# Tuning an antibody against a bAvd-like domain protein

A glutamate on our target, a bAvd-like domain-containing protein from candidate-phyla bacteria, takes hydrogen bonds from both chains of the starting antibody Fv. Every structure and binding outcome here is a computational prediction, not a measurement.

The target: MKEAYGIWQGYLAHFPKANRFTLGSKIDDVFLAAIEYCFLASYAAVAEKQPLLDRAISRTDLIKLLLQLAWDIRALDNKKYAHLSEHLTEIGRMLGGWKRQLINKTPTNISREKQKE

The starting antibody: VH: DVQLQESGPSLVKPSQTLSLTCSVTGDSIKNGFWSWIRKFPGNRLEYMGYVMSKDMTYYNPSLKSRISITRDTSKNQYYLDLNSVTTEDTATYYCANAGGRYWGQGTLVTVSA VL: DIVLTQSPATLSVTPGNSVSLSCRASQSINKLLHWYQQKSHESPRLLIKFADILESGIPSRFSGSGSGTDFTLSINSVETEDFGMYFCQQVKSDPLTFGGGTKLEIK

Here is the predicted structure of the unmutated complex.
């Protein structure tokens, strides 16, 4: 469940009309796609989680780019952009960590694997 | 680009160990999940298990600890060992990556006296 | 184990017509289902991943739909190269399981 989407929805309500149903709608669609891929990855068999996480990361990166565009064209002010960007950067970090954990197990298990070598 | 190829005997006697090799080219097996799947006569597919990074494994409980999947990252190969085979282990054996994008061509293994 | 039931077991079709193949899961698997094609003496070929995502390099006449327990593979305007076996695979829970297959054959 993404706290960031709730923040975004609050900002979308005040998004300029000129951009709300184009850029605003696109950001919303990509947000919902990212949430769905995170949800499916949580339920997938472990060997199948990585493709879903890759899609979630790709969508998160696209949200960050589109938010930067919204800031560049003044559809988001500095405070709104900074607030959302901070959350998405953290989400991206958490998704990247989850992907690395799947590939290599948890960091605490790495020392046992290396002792066997 | 990524290619998998199974190799090993086509005939194994009951009670022996079935041993197969999957040779992988075009990607490193150090990362990802590398699996074995078999197809019985009559088109029934069975997922046998996988090996992943740090030589961690998953085995289908149906194989009751008869199975071992290992890898050699220096040769970019991974292996299936199935112990105490019976005629019911006669099948076409495939190696594949998780996700199912890349499959070997399959090798028929017959278990017969 | 999650059981996948495919129907029909055999489907006869004239090239140019469209068909739909069914896969039913014994419990909800969300969209966590793959579709494969396997022709005689070949390995399985991934067509659709996660119920509705077309795999790269697969013709757009193939599509997938469904969520939960009921899934469909659709082939618009079947071509002669499409005849063979089709399998679904659930990817929610280990052990991963396959359906019994549907044979698509020329009428």
């Amino acid at each position: 469940m993404k706290e960031a989407y709730g923040i975004w929805q609050g900002y979308l309500a005040h998004f300029p009309k000129a951009n709300r149903f184009t850029l605003g709608s696109k950001i919303d669609d990509v947000f919902l796609a990212a949430i769905e891929y995170c949800f499916l990855a949580s339920y997938a068999a472990v060997a199948e989680k990585q493709p879903l996480l890759d899609r979630a990361i790709s969508r998160t990166d696209l949200i960050k780019l589109l938010l930067q565009l919204a800031w560049d064209i003044r559809a988001l002010d500095n405070k709104k952009y900074a607030h959302l960007s901070e959350h998405l950067t953290e989400i991206g970090r958490m998704l990247g960590g989850w992907k690395r954990q799947l590939i290599n197990k948890t960091p605490t298990n790495i020392s046992r694997e290396k002792q066997k070598e | 680009d990524v290619q998998l190829q199974e190799s090993g005997p086509s005939l194994v006697k009951p009670s022996q160990t079935l041993s197969l090799t999957c040779s992988v080219t075009g990607d490193s097996i150090k990362n990802g999940f590398w699996s074995w799947i078999r197809k019985f006569p009559g088109n029934r597919l069975e997922y046998m298990g996988y090996v992943m990074s740090k030589d961690m494994t998953y085995y289908n409980p149906s194989l009751k600890s008869r199975i071992s999947i290992t890898r050699d990252t220096s040769k970019n190969q991974y292996y299936l060992d199935l112990n105490s085979v019976t005629t019911e282990d006669t099948a076409t054996y495939y190696c594949a990556n998780a996700g199912g994008r890349y499959w070997g061509q399959g090798t028929l293994v017959t278990v017969s006296a | 184990d999650i059981v996948l039931t495919q129907s029909p077991a055999t489907l006869s079709v004239t090239p140019g017509n469209s068909v739909s193949l069914s896969c039913r899961a014994s419990q909800s698997i969300n969209k966590l289902l793959h579709w494969y094609q396997q022709k005689s003496h070949e390995s399985p070929r991934l067509l659709i991943k996660f119920a509705d995502i077309l795999e790269s390099g697969i013709p757009s006449r193939f599509s997938g739909s469904g969520s939960g327990t009921d899934f469909t593979l659709s082939i618009n305007s079947v071509e002669t190269e499409d005849f063979g076996m089709y399998f679904c695979q659930q990817v929610k829970s280990d052990p991963l399981t396959f359906g019994g297959g549907t044979k698509l054959e020329i009428k």

Numbering runs sequentially along each chain, without an antibody scheme. That glutamate is target Glu48, and its partners are light-chain His34 and the backbone of heavy-chain Gly99. Each mutant is built on and compared with the baseline, the best design so far.

1. Heavy-chain Ala98, in CDR-H3, rests on target Ala47. Is Ala98→Ser likely to make the antibody stickier? No, predicted binding is about unchanged, and the baseline stays. Serine keeps the same contact, so either small residue seems to fit.

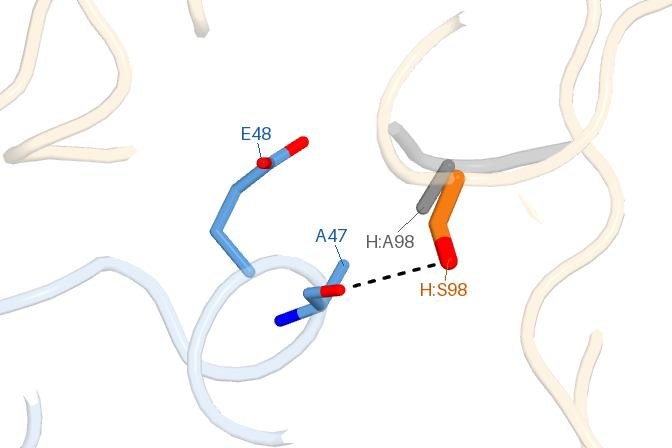
Heavy-chain Ala98→Ser beside target Ala47 and Glu48, with the old side chain gray, the new one orange and target residues blue. Throughout, dashed lines are the polar contacts of just the one model drawn; the text counts only contacts that most of the models share.

2. Light-chain Leu32, in CDR-L1, nestles against target Leu40, Tyr43 and Ala44. In CDR-L2, Phe50 covers target Pro51 and Leu52, and Ile53 meets target Arg55. Do Leu32→Tyr, Phe50→Val and Ile53→Thr make a stronger binder or a weaker one? A far weaker one, by prediction. No reliable bound pose emerges. Disrupted hydrophobic packing is plausible, but no single swap can be blamed.

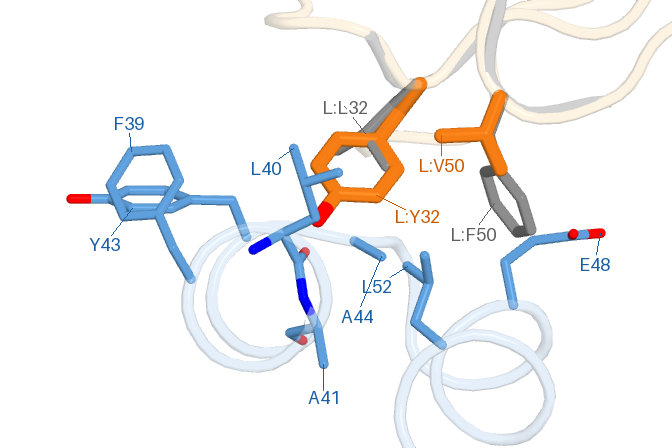
Light-chain Leu32→Tyr and Phe50→Val, overlaid near target Leu40, Tyr43, Ala44 and Leu52.

3. Would light-chain Phe50→Leu alone, replacing the ring over target Pro51 and Leu52, hurt the antibody's grip? Yes, the modelled grip weakens greatly. The new contacts are uncertain, but leucine is also hydrophobic, so the ring's broad, flat face probably matters. Such faces often pack well against proline.

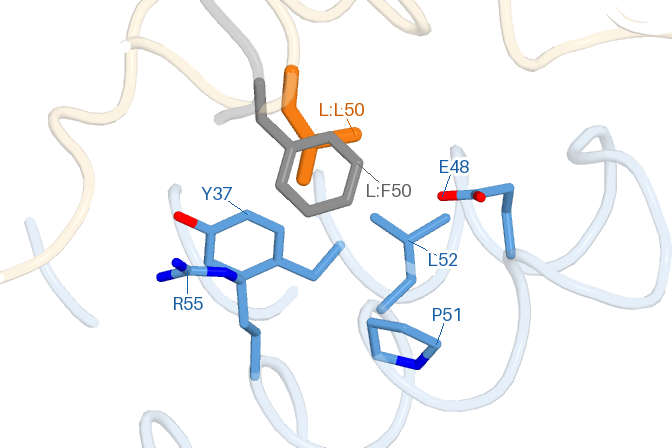
Light-chain Phe50→Leu with target Tyr37, Pro51, Leu52 and Arg55.

4. Light-chain Val91, in CDR-L3, leans on target Glu48 and shares a backbone hydrogen bond with target Ala45. Is Val91→His affinity-enhancing, affinity-reducing or neutral? Strongly affinity-reducing in the prediction, with no dependable pose. The larger histidine may crowd the glutamate.

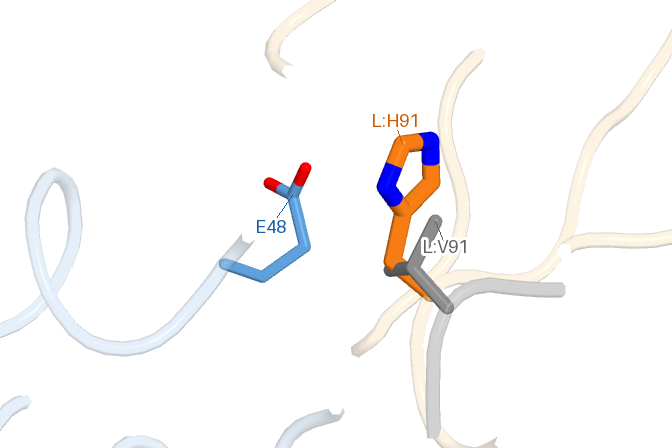
Light-chain Val91→His next to target Glu48.

5. Heavy-chain Asn31, in CDR-H1, only grazes target Ile103. Is Asn31→Phe likely to add stickiness? No, the mutant is predicted to be less sticky. Its placement is unresolved, so contacts cannot explain the loss.

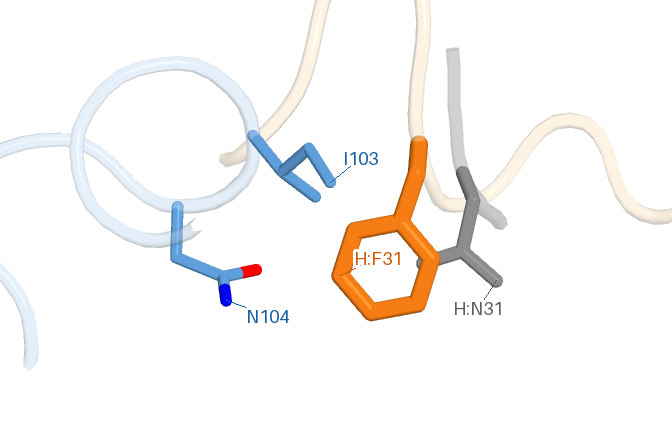
Heavy-chain Asn31→Phe, overlaid near target Ile103 and Asn104.

6. Light-chain Lys92, in CDR-L3, also bonds backbone to backbone with target Ala45. Which better describes Lys92→Tyr, stronger or weaker than the baseline? Weaker, as computed, and without a trustworthy pose. Tyrosine offers the same backbone atoms, but its ring might disturb the loop that positions them.

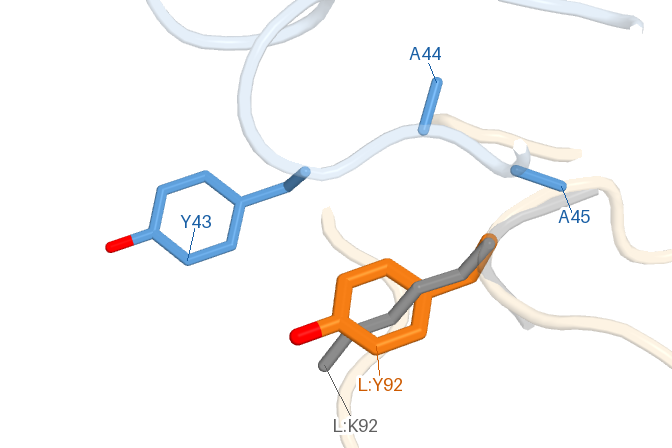
Light-chain Lys92→Tyr, overlaid near target Tyr43, Ala44 and Ala45.

7. Light-chain Asn30, in CDR-L1, brushes target Phe39, Leu40 and Tyr43. Would Asn30→Gln, with heavy-chain Ala98→Pro at target Ala47 and light-chain Ile53→Pro at target Arg55, hurt the grip? Yes, binding is expected to weaken. The pose is unclear. Prolines restrict the backbone and could distort these loops, though the swaps cannot be judged separately.

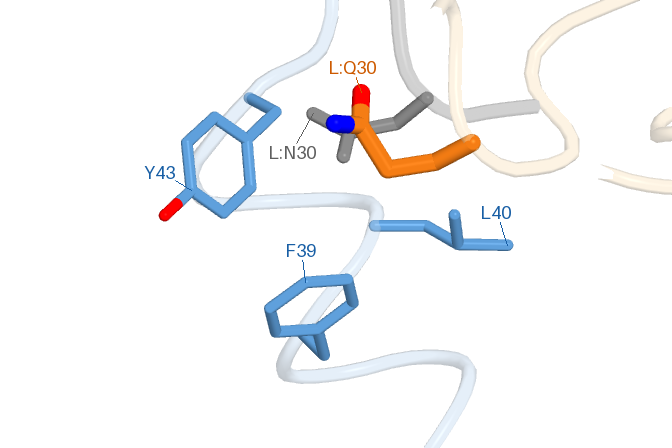
Light-chain Asn30→Gln facing target Phe39, Leu40 and Tyr43.

8. Heavy-chain Met56, in CDR-H2, lies against target Lys105. How should we classify Met56→Asn combined with heavy-chain Ala98→Leu at target Ala47 and light-chain Leu32→Val at target Leu40, Tyr43 and Ala44? As sharply reducing predicted affinity. With no settled pose, crowding at heavy-chain 98 and lost reach at light-chain 32 are only possibilities.

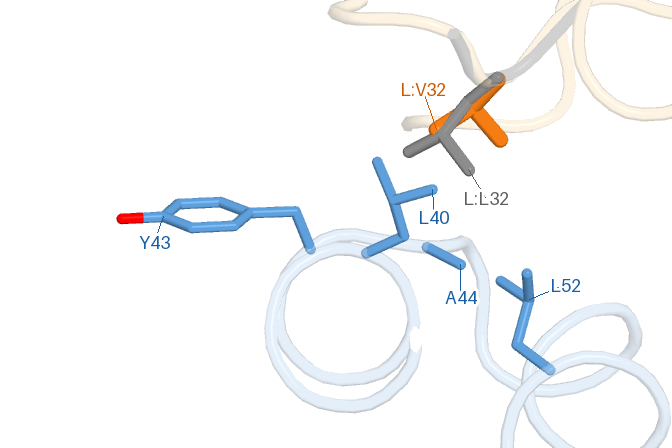
Light-chain Leu32→Val, overlaid near target Leu40, Tyr43 and Ala44.

9. Light-chain Leu96, in CDR-L3, lightly contacts target Ala45 and Glu48. Is Leu96→Ile likely to make the antibody stickier? No, it is modelled as less sticky and cannot be placed with confidence. The two residues are isomers, which suggests that branching matters even at this faint contact.

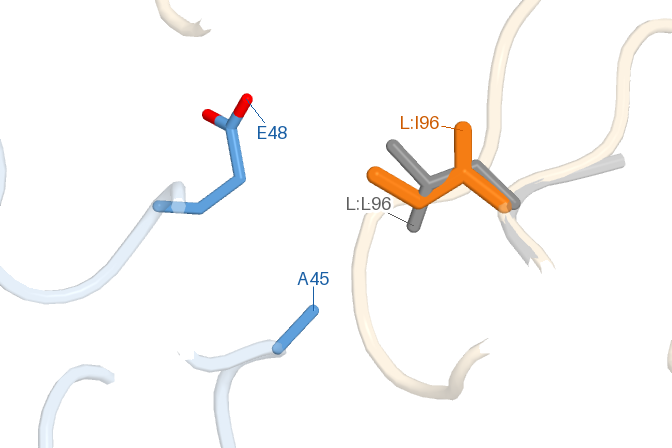
Light-chain Leu96→Ile beside target Ala45 and Glu48.

10. Do light-chain Leu32→Trp at the target's Leu40 patch, Ile53→Pro at its Arg55 and Val91→Leu at its Ala45 and Glu48 give a stronger binder or a weaker one? A much weaker one is predicted, with no clear bound arrangement. The larger side chains may overfill snug spaces, or the proline may be responsible.

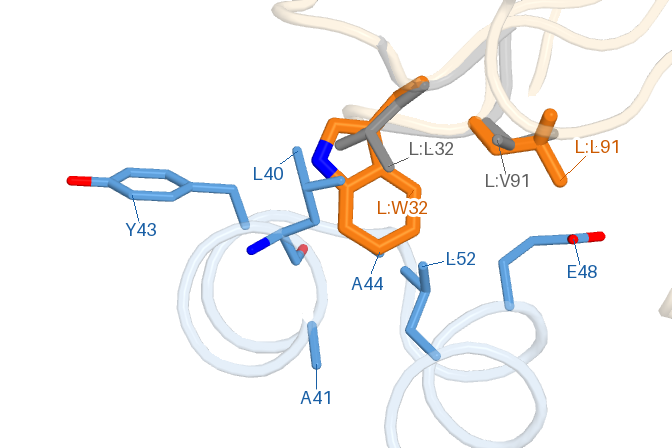
Light-chain Leu32→Trp and Val91→Leu, overlaid near target Leu40, Tyr43, Ala44 and Glu48.

11. Light-chain Asn30 only skims target Phe39, Leu40 and Tyr43. Would Asn30→Ile hurt the grip? No, it improves predicted binding and becomes the baseline. Isoleucine settles against all three residues, although heavy-chain Met56 loses its contact with target Lys105. A nonpolar side chain probably suits this greasy patch better than an amide does.

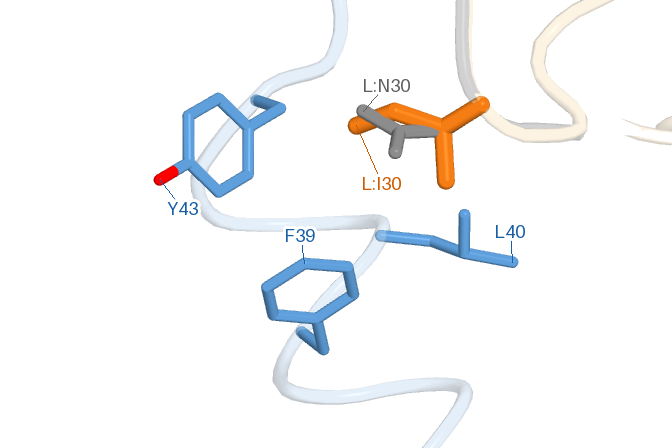
Light-chain Asn30→Ile, overlaid near target Phe39, Leu40 and Tyr43.

12. Heavy-chain Thr57, in CDR-H2, has no lasting target contact, while light-chain Asp94, in CDR-L3, grazes target Ala45 and Val46. Do Thr57→Tyr and Asp94→Gly, plus light-chain Leu32→Trp at the target's Leu40 patch, enhance affinity, reduce it or neither? They greatly reduce computed affinity, leaving the pose in doubt. Both mutants with this tryptophan fare badly, hinting at excess bulk, but neither isolates it.

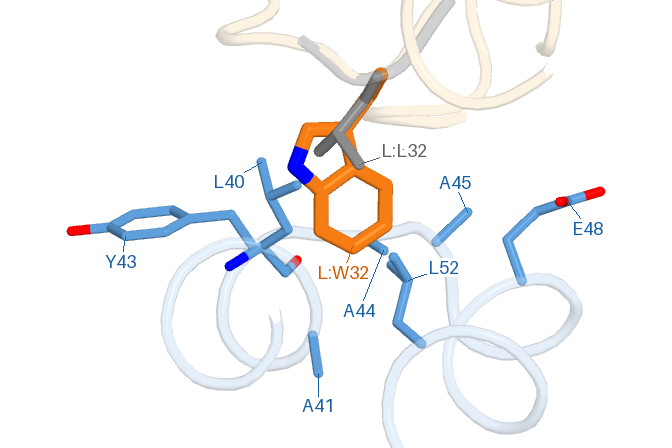
Light-chain Leu32→Trp, overlaid near target Leu40, Tyr43, Ala44 and Leu52.

13. Is light-chain Leu32→Thr alone, at the contact with target Leu40, Tyr43 and Ala44, likely to add stickiness? No, the prediction is far less sticky. Threonine retains only target Ala44. Light-chain Phe50 also loses target Pro51, and light-chain Ile53 loses target Arg55. Leucine's hydrophobic reach appears to help seat the neighboring loop too.

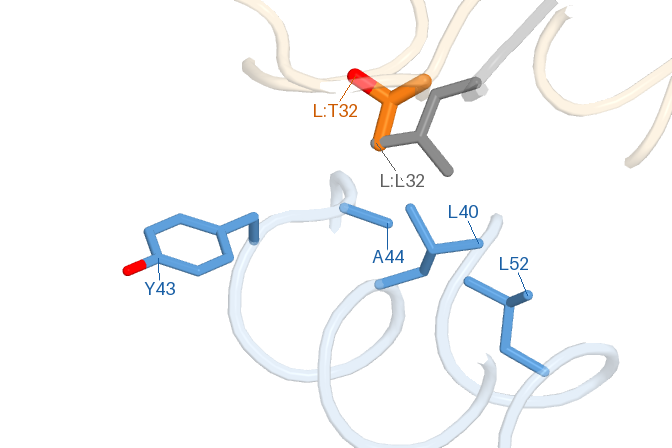
Light-chain Leu32→Thr with target Leu40, Tyr43, Ala44 and Leu52.

14. Light-chain Lys49, in the framework, puts a positive charge near the positive target Arg55. Heavy-chain Met56 now brushes target Thr106, and heavy-chain Ala98 still meets target Ala47. Do Lys49→Ser, Met56→Asn and Ala98→Ser make a stronger binder or a weaker one? A stronger one, as modelled, and all three join the baseline. Light-chain Ser49 scarcely touches target Arg55, which gains a salt bridge with light-chain Glu55. In the heavy chain, Ser98 adds a hydrogen bond to the backbone of target Ala47, Met52 now meets target Ile103, and Asn56 has no stable contact. Light-chain Ile30 loses target Phe39. Relief of charge repulsion is a plausible reason for the gain, especially as Ala98→Ser alone changed little earlier, but Lys49→Ser is never tested by itself.

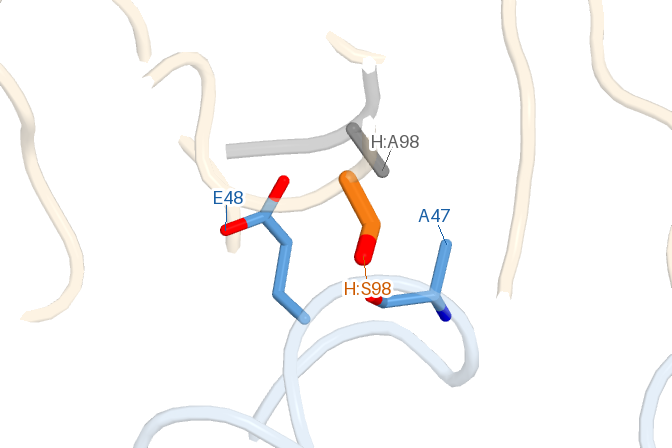
Heavy-chain Ala98→Ser near target Ala47 and Glu48.

15. Heavy-chain Ser98 bonds to target Ala47, heavy-chain Asp55 in CDR-H2 has no steady target partner, and light-chain Ser93 in CDR-L3 skims target Ala45. Would Ser98→Arg, Asp55→Glu and Ser93→Ala hurt the grip? Yes, predicted binding falls steeply. Heavy-chain Arg98 loses hold of the target, and neighboring Gly99 loses its bond to target Glu48. Contacts at the other swapped positions are unchanged, so the bulky arginine is the likeliest cause.

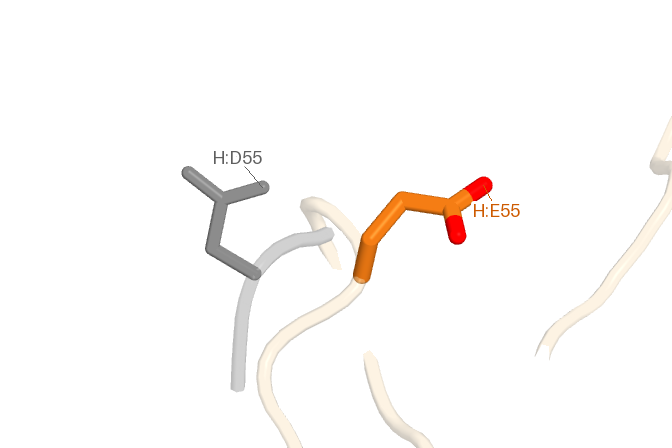
Heavy-chain Asp55→Glu in overlay, with no target residue close enough to draw.

16. Light-chain Asp94 now sits near target Glu113, another negative charge. Is Asp94→Pro affinity-enhancing, affinity-reducing or neutral? Strongly affinity-reducing, by computation, with no convincing pose. Proline may distort CDR-L3 enough to outweigh any benefit from removing the charge.

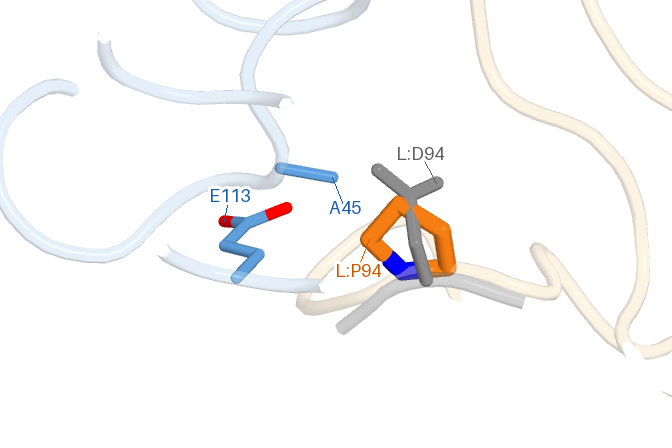
Light-chain Asp94→Pro, overlaid near target Ala45 and Glu113.

17. In the heavy chain, Met52 rests on target Ile103, Asn56 has no stable contact, and Ser98 bonds to target Ala47. Are Met52→Tyr, Asn56→Lys and Ser98→Gly likely to make the antibody stickier? No, predicted binding is about the same, so the baseline stays. The pose shifts, leaving light touches from Tyr52 to target Ile103, Lys56 to target Lys105, and Gly98 to target Ala47 and Glu48. These fainter contacts do not explain why the mutant keeps pace.

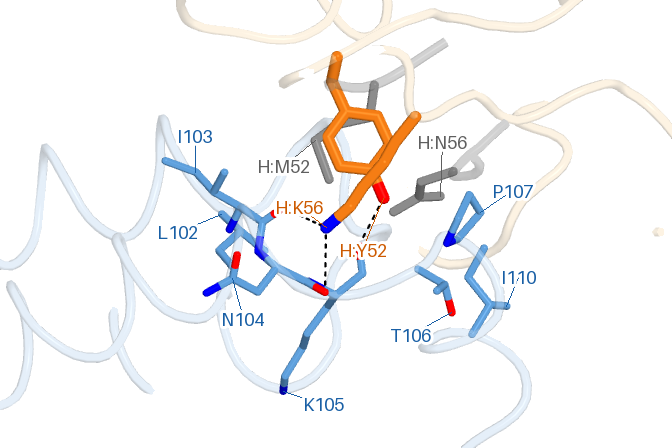
Heavy-chain Met52→Tyr and Asn56→Lys near target Leu102, Ile103, Lys105 and Thr106.

The best design is mutant 14, carrying light-chain Asn30→Ile and Lys49→Ser with heavy-chain Met56→Asn and Ala98→Ser. Its predicted binding is far better than the starting antibody's, and its interface is modelled with moderate confidence.

Its sequence: VH: DVQLQESGPSLVKPSQTLSLTCSVTGDSIKNGFWSWIRKFPGNRLEYMGYVMSKDNTYYNPSLKSRISITRDTSKNQYYLDLNSVTTEDTATYYCANSGGRYWGQGTLVTVSA VL: DIVLTQSPATLSVTPGNSVSLSCRASQSIIKLLHWYQQKSHESPRLLISFADILESGIPSRFSGSGSGTDFTLSINSVETEDFGMYFCQQVKSDPLTFGGGTKLEIK

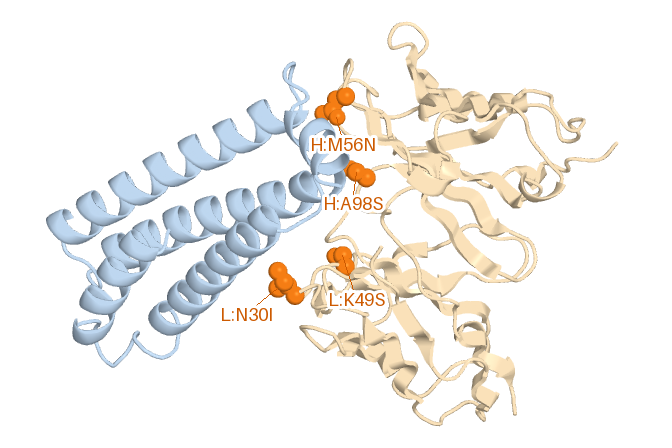
The final complex, with the target pale blue, the antibody pale orange and side chains that differ from the start as orange spheres.

So what does this target want? The predictions favor closely fitted hydrophobic side chains on the light chain: Ile30 and Leu32 against target Leu40 and Tyr43, and aromatic Phe50 over target Pro51 and Leu52. Near target Arg55, they favor a design with small, neutral light-chain Ser49, where light-chain Glu55 forms a salt bridge and Ile53 supplies packing.

The favored design also keeps its polar anchors. Light-chain His34 and heavy-chain Gly99 hold target Glu48, light-chain Lys31 pairs with target Glu36, and the backbones of light-chain Val91 and Lys92 hold target Ala45. Around target Ala47, heavy-chain Phe33 and Tyr50 provide aromatic contacts that no swap tests, and heavy-chain 98 seems best kept small.

The predictions argue against shortening light-chain Leu32, trading light-chain Phe50 for leucine, or adding a ring at heavy-chain 31. They also favor leaving CDR-L3 alone and avoiding new loop prolines: every mutant that does otherwise fares worse, though several carry other swaps too.